Target, a PTS EIIB type-2 domain-containing protein from Helcococcus: MKVLVCCANGAGTSMFMAQKVKQALKDLNIEAEVKHTSLSEGKNTSRNYDLVVCSTAFEKNFEDVKKLGVKVIGIRNILSVDEIKMKASEAGL

Starting design, a 63-residue minibinder: SNEEKNELAKEKIKEGRQAIKDGDIEMIEALIIEYEDQIEFIPQIKKELKTLKTVLKKLKKAA

Structure prediction before any mutation:
């Protein structure tokens, strides 16, 4: 499973989110390759992934790729492994 | 943990300061949205959020 984590800047914040996503998917026994990037690059590349994880503030930026079959999850508390697990389960992972 | 919140706050402040240095209006706008979304979890970014808003206002008036 290929996962893209997007925040405004592709560096520190997205790296923290990616670590939390890796932990959440590991807890769910889901094998995943997790990458992180900026919002602008992520909008251009997200169609090549199975799942996009971003903050709820940016979820609308990925509405177009949902139509292509890409799952998009918005996380309110980006440090919360439990929220990520819950929303991944709700998305059918 | 408080350590994770502190480290994330440091990274967000670095991101904000770099965007200001670059004068990157689009990045500053995205960071403000992200900061406002996360401030209840990481209140340490409150001062930088105010700075980003002030700088954005100045940059838009100059444009």
């Amino acid at each position: 499973m290929k996962v893209l984590v997007c925040c405004a800047n592709g560096a520190g914040t997205s790296m923290f989110m990616a670590q939390k996503v890796k932990q959440a998917l590991k807890d769910l026994n889901i094998e995943a390759e997790v990458k992180h990037t900026s919002l602008s690059e992520g909008k251009n590349t997200s169609r090549n992934y199975d799942l996009v994880v971003c903050s709820t503030a940016f979820e609308k930026n990925f509405e177009d790729v949902k139509k292509l079959g890409v799952k998009v999850i918005g996380i309110r508390n980006i440090l919360s492994v439990d929220e990520i697990k819950m929303k991944a389960s709700e998305a059918g992972l | 943990s408080n350590e994770e919140k502190n480290e994330l706050a440091k990274e967000k402040i670095k991101e904000g300061r770099q965007a200001i240095k670059d004068g990157d209006i689009e990045m500053i706008e995205a960071l403000i949205i992200e900061y406002e979304d996360q401030i209840e979890f990481i209140p340490q970014i409150k001062k930088e959020l105010k700075t980003l808003k002030t700088v954005l206002k100045k940059l838009k008036k100059a444009a």

The site combined a helical face of the target (G12, T13, F16, K20) with loops around A8, F58 and R76–L79. Binder helix 1 lay against the helical face and reached N9, I78 and L79, while helix 2 ran across the loops. All structures and binding effects were computed rather than measured. Each variant was built on the best design so far, termed the incumbent, and all mutations were in the binder.

## Variant 1: F41D

With the starting design as baseline, F41D left predicted affinity about level. In helix 2, F41 had rested against target R76 and N77, whereas aspartate found no stable partner. Binder D37 gained backbone hydrogen bonds to target T56 and A57, perhaps offsetting this loss and reduced packing elsewhere. F41 was retained.

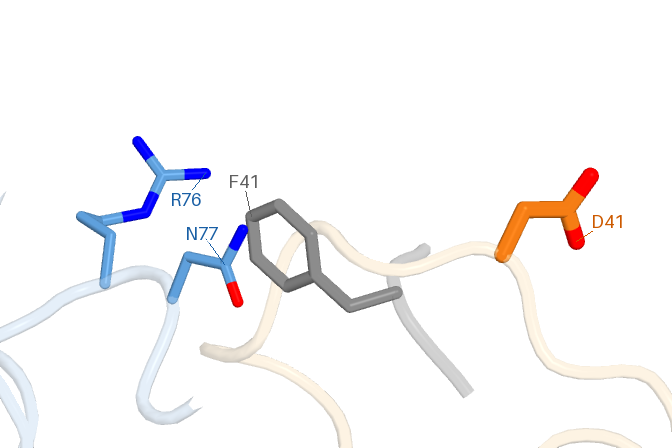
F41D beside target R76 and N77, with the old side chain gray, the new one orange and target residues blue. Dashes in these pictures mark polar contacts in a single prediction; the text goes by what most predictions agree on, which may be fewer bonds.

## Variant 2: L8E and I33T

In the modelled complex, L8E with I33T was affinity-neutral and was not adopted. In helix 1, E8 kept leucine's contacts with target T13, F16 and L79 but lost I78, while T33 in helix 2 still met target F58. New packing of binder K12 and E15 against target T13 may have compensated.

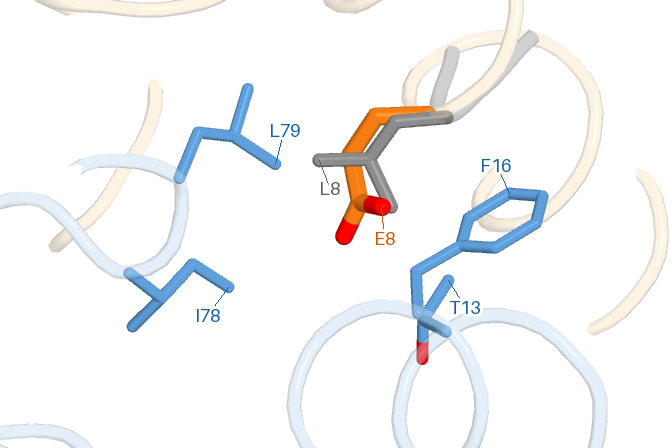
L8E with target T13, F16, I78 and L79.

## Variant 3: E4D

The E4D variant was predicted to bind more tightly than the incumbent and replaced it. This helix 1 residue kept its salt bridge to target K20 and added contact with F16. Being a methylene shorter, aspartate may have held the charge pair with less loss of flexibility.

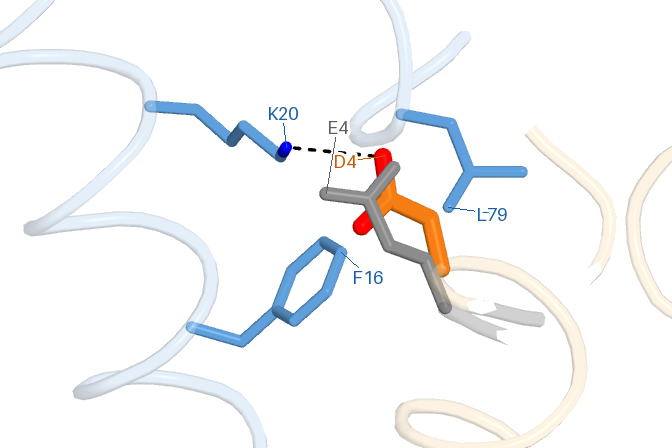
E4D with target F16, K20 and L79.

## Variant 4: D4E and A30L

Relative to the incumbent, D4E with A30L kept computed affinity at baseline. The restored glutamate contacted both target K20 and F16, so F16 contact alone did not explain aspartate's earlier advantage. In helix 2, A30 had only grazed target A8 and F58, whereas leucine reached L39. Opposing effects may have cancelled, and neither mutation was kept.

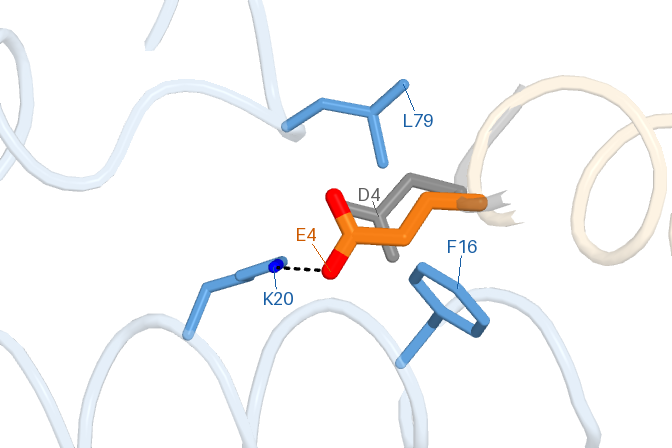
D4E with target F16, K20 and L79.

## Variant 5: I39V

I39V was an affinity-neutral change in the prediction and was set aside. Neither side chain at this helix 2 position engaged the target consistently.

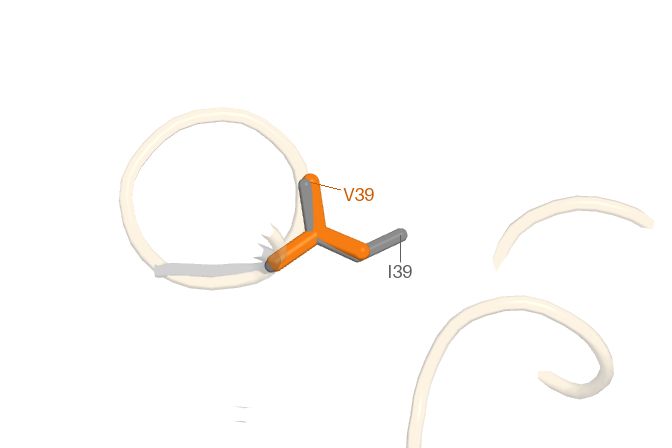
I39V, with no target residue close enough to draw.

## Variant 6: I42V

The I42V variant was expected to bind about as tightly as the incumbent. This loop residue only brushed target L79, with or without the extra methyl group. I42 stayed.

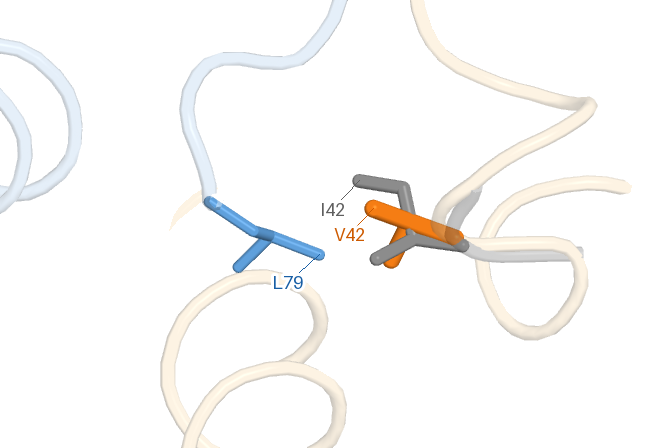
I42V beside target L79.

## Variant 7: D37A

Against the incumbent, D37A raised predicted affinity and was carried forward. In helix 2, D37 had hydrogen-bonded to target T56, packed against A57, and made a salt bridge and a backbone hydrogen bond with R76. Alanine merely skimmed S55, A57 and R76, so the contacts did not explain the gain. Possibly, stripping water from the carboxylate had cost more than its bonds repaid.

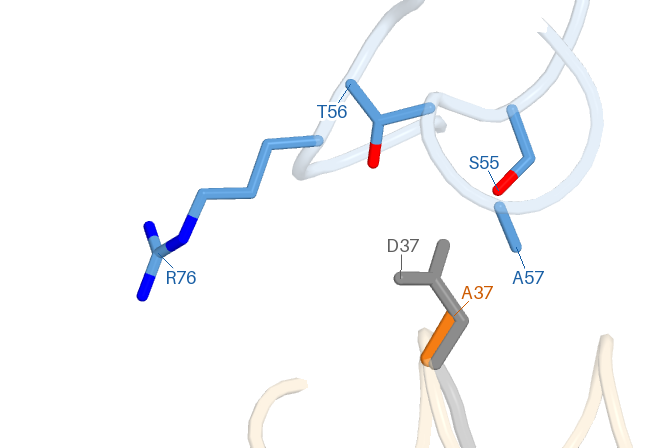
D37A with target S55, T56, A57 and R76.

## Variant 8: E26P

E26P was computed to be affinity-neutral and was not kept. Neither residue made lasting contact with the target. The position lay near the start of helix 2, where proline is often tolerated.

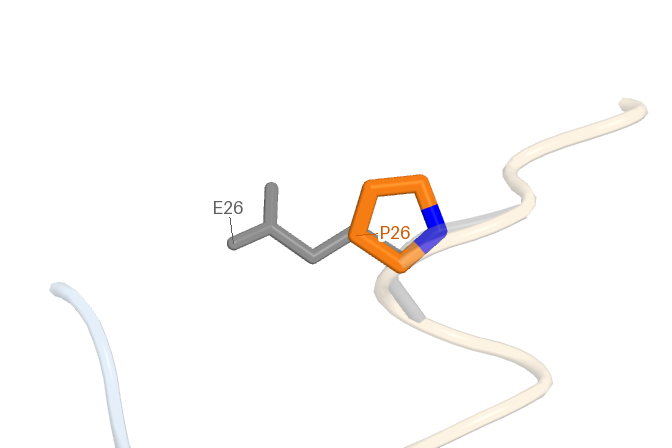
E26P, with no target residue near enough to show.

## Variant 9: E40Q

The E40Q variant matched the incumbent in predicted binding. Its helix 2 salt bridge to target R76 became a hydrogen bond, suggesting that a neutral polar partner was sufficient. E40 was retained.

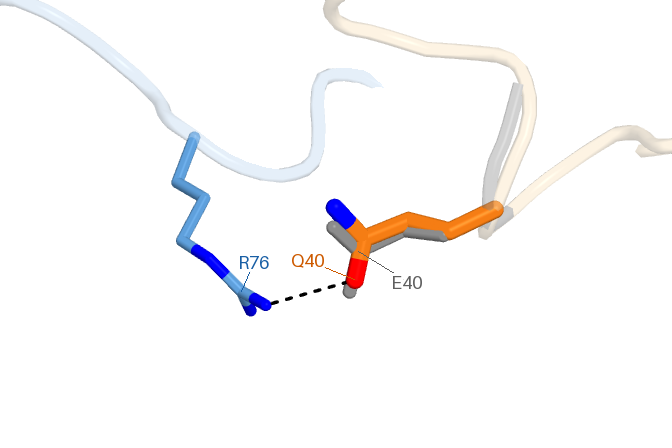
E40Q beside target R76.

## Variant 10: E11P

With the incumbent as baseline, E11P sharply lowered predicted affinity and was rejected. E11 had lain against target G12, but the variant could not be placed reliably on the target. Proline lacks a backbone amide hydrogen and probably disrupted the middle of helix 1.

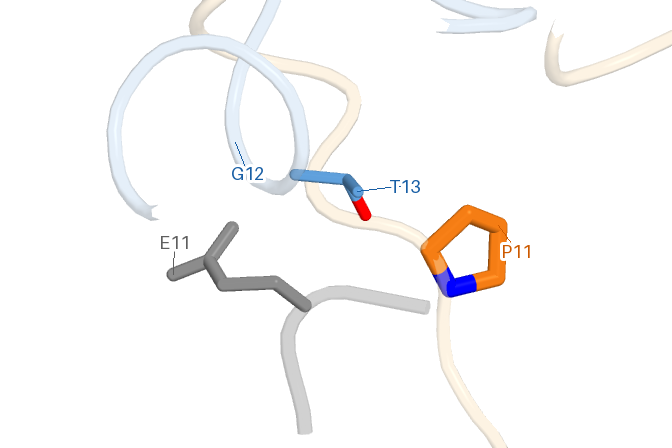
E11P overlaid on the earlier design's pose, with target G12 and T13.

## Variant 11: E7Q and A30L

In the modelled complex, E7Q with A30L was affinity-enhancing, and both mutations entered the incumbent. Position 7 in helix 1 lost its charge but stayed against target F16. L30 again reached target L39, where alanine had only grazed A8 and F58, while binder L31 lost contact with A8. The added hydrophobic packing plausibly helped, although neither mutation was tested alone.

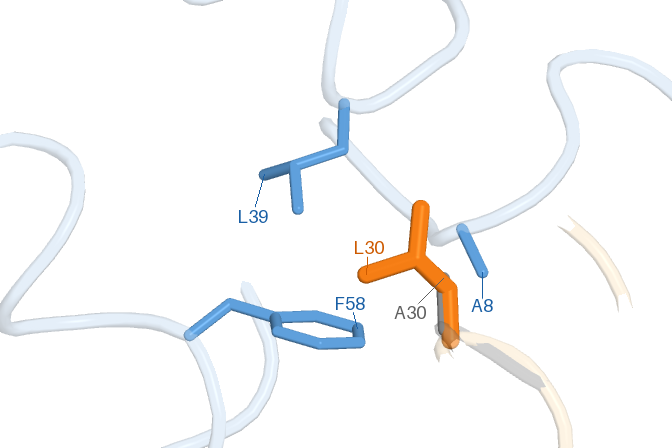
A30L with target A8, L39 and F58.

## Variant 12: E11I

The E11I variant was predicted to bind more tightly and became the incumbent. Isoleucine kept the helix 1 contact with target G12 and added F16. Binder K12 gained packing against target T13, while binder E15 lost its hydrogen bond to the G12 backbone. A nonpolar side chain probably suited the glycine and aromatic ring better than a carboxylate did, without proline's cost to the helix.

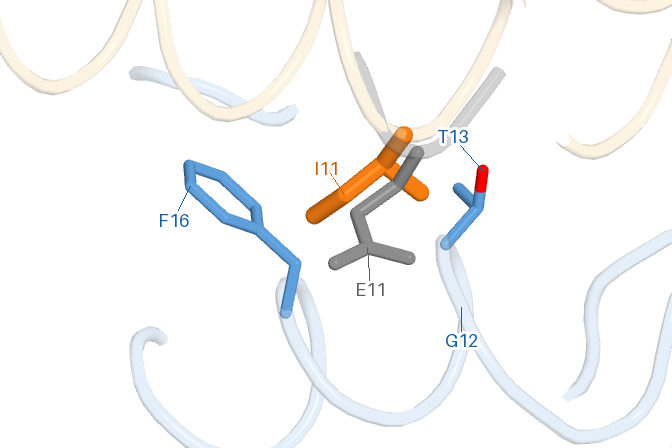
E11I with target G12, T13 and F16.

## Variant 13: K10A

K10A held computed affinity at the incumbent's level and was not adopted. Although it lay in helix 1, this position had no persistent target partner as either lysine or alanine.

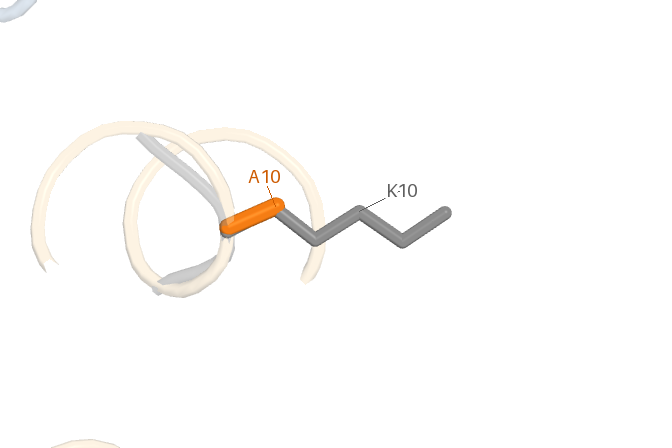
K10A, with no target residue within drawing range.

## Variant 14: L8R

L8R was predicted to be strongly affinity-reducing and was discarded. In helix 1, L8 had nestled against target F16, I78 and L79, and the arginine variant yielded no dependable binding arrangement. Because glutamate had been tolerated alongside I33T in an earlier background, polarity alone seemed an unlikely cause. Arginine's bulk or positive charge may have been the obstacle.

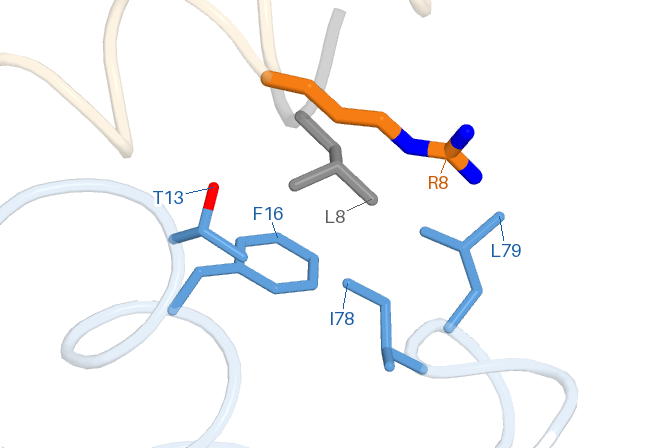
L8R overlaid on the earlier design's pose, with target T13, F16, I78 and L79.

## Variant 15: K46A

The K46A variant was expected to bind about as well as the incumbent, which stood. This helix 3 position formed no stable target contact before or after mutation.

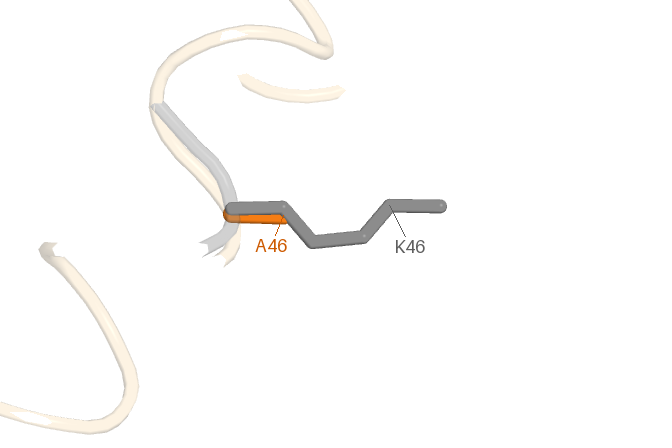
K46A, with no target residue close enough to appear.

## Variant 16: T51H

Compared with the incumbent, T51H left predicted affinity essentially unchanged and was dropped. Neither threonine nor the larger histidine engaged the target steadily from helix 3.

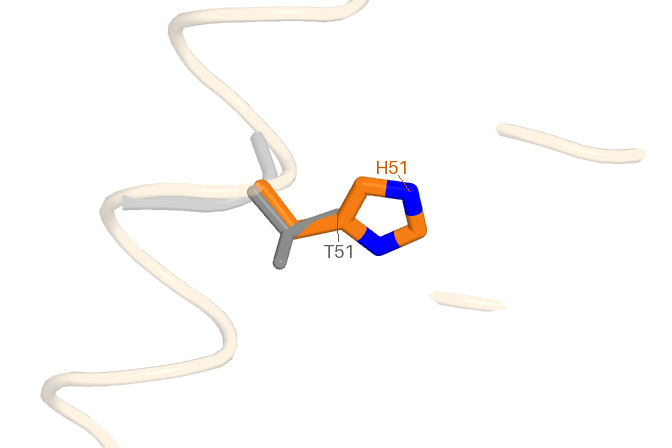
T51H, with no target residue near enough to draw.

## Variant 17: I42V

I42V, now in the updated background, was again affinity-neutral in the model and was not kept. Both loop side chains made only glancing contact with target L79.

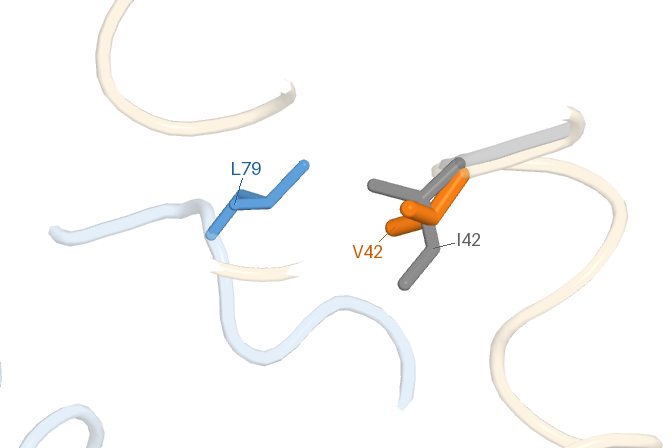
I42V next to target L79.

## The final design and the target's preferences

The best design carried E4D, E7Q, E11I, A30L and D37A. It was predicted to bind far better than the starting design, through a confidently modelled interface.

Final sequence: SNEDKNQLAKIKIKEGRQAIKDGDIEMIELLIIEYEAQIEFIPQIKKELKTLKTVLKKLKKAA

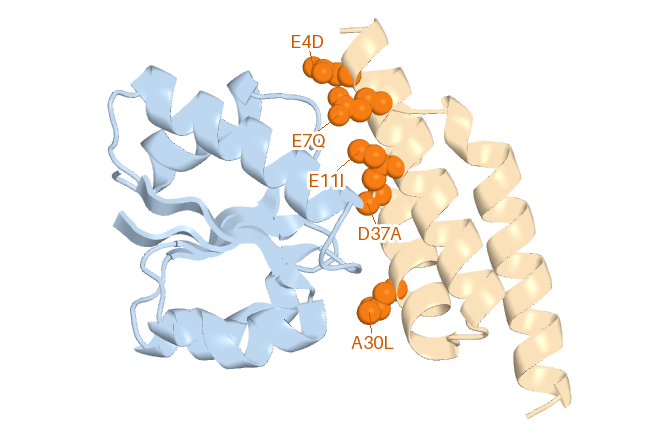
The final complex, with the target pale blue, the binder pale orange and side chains that differ from the start as orange spheres.

On helix 1, the predictions favored aliphatic side chains at binder positions 8 and 11, together covering target G12, F16, I78 and L79. Around them, a short acidic residue at position 4 paired with target K20, glutamine at 7 lay against F16, and binder K12 and E15 hydrogen-bonded to target T13.

On helix 2, they favored alanine over aspartate at position 37 and, in combination with Q7, leucine at 30, which finally contacted target L39 and F58. Either glutamate or glutamine at 40 served target R76. Binder M27, I33 and E34 covered target A8, N9 and F58, while binder Q38 and F41 engaged the R76–I78 loop. Of these, positions 33 and 41 tolerated the substitutions tried, and the others were untested.

The predictions argued most strongly against proline at position 11 and arginine at position 8. Mutations with little or no target contact, including those in helix 3, offered no computed benefit.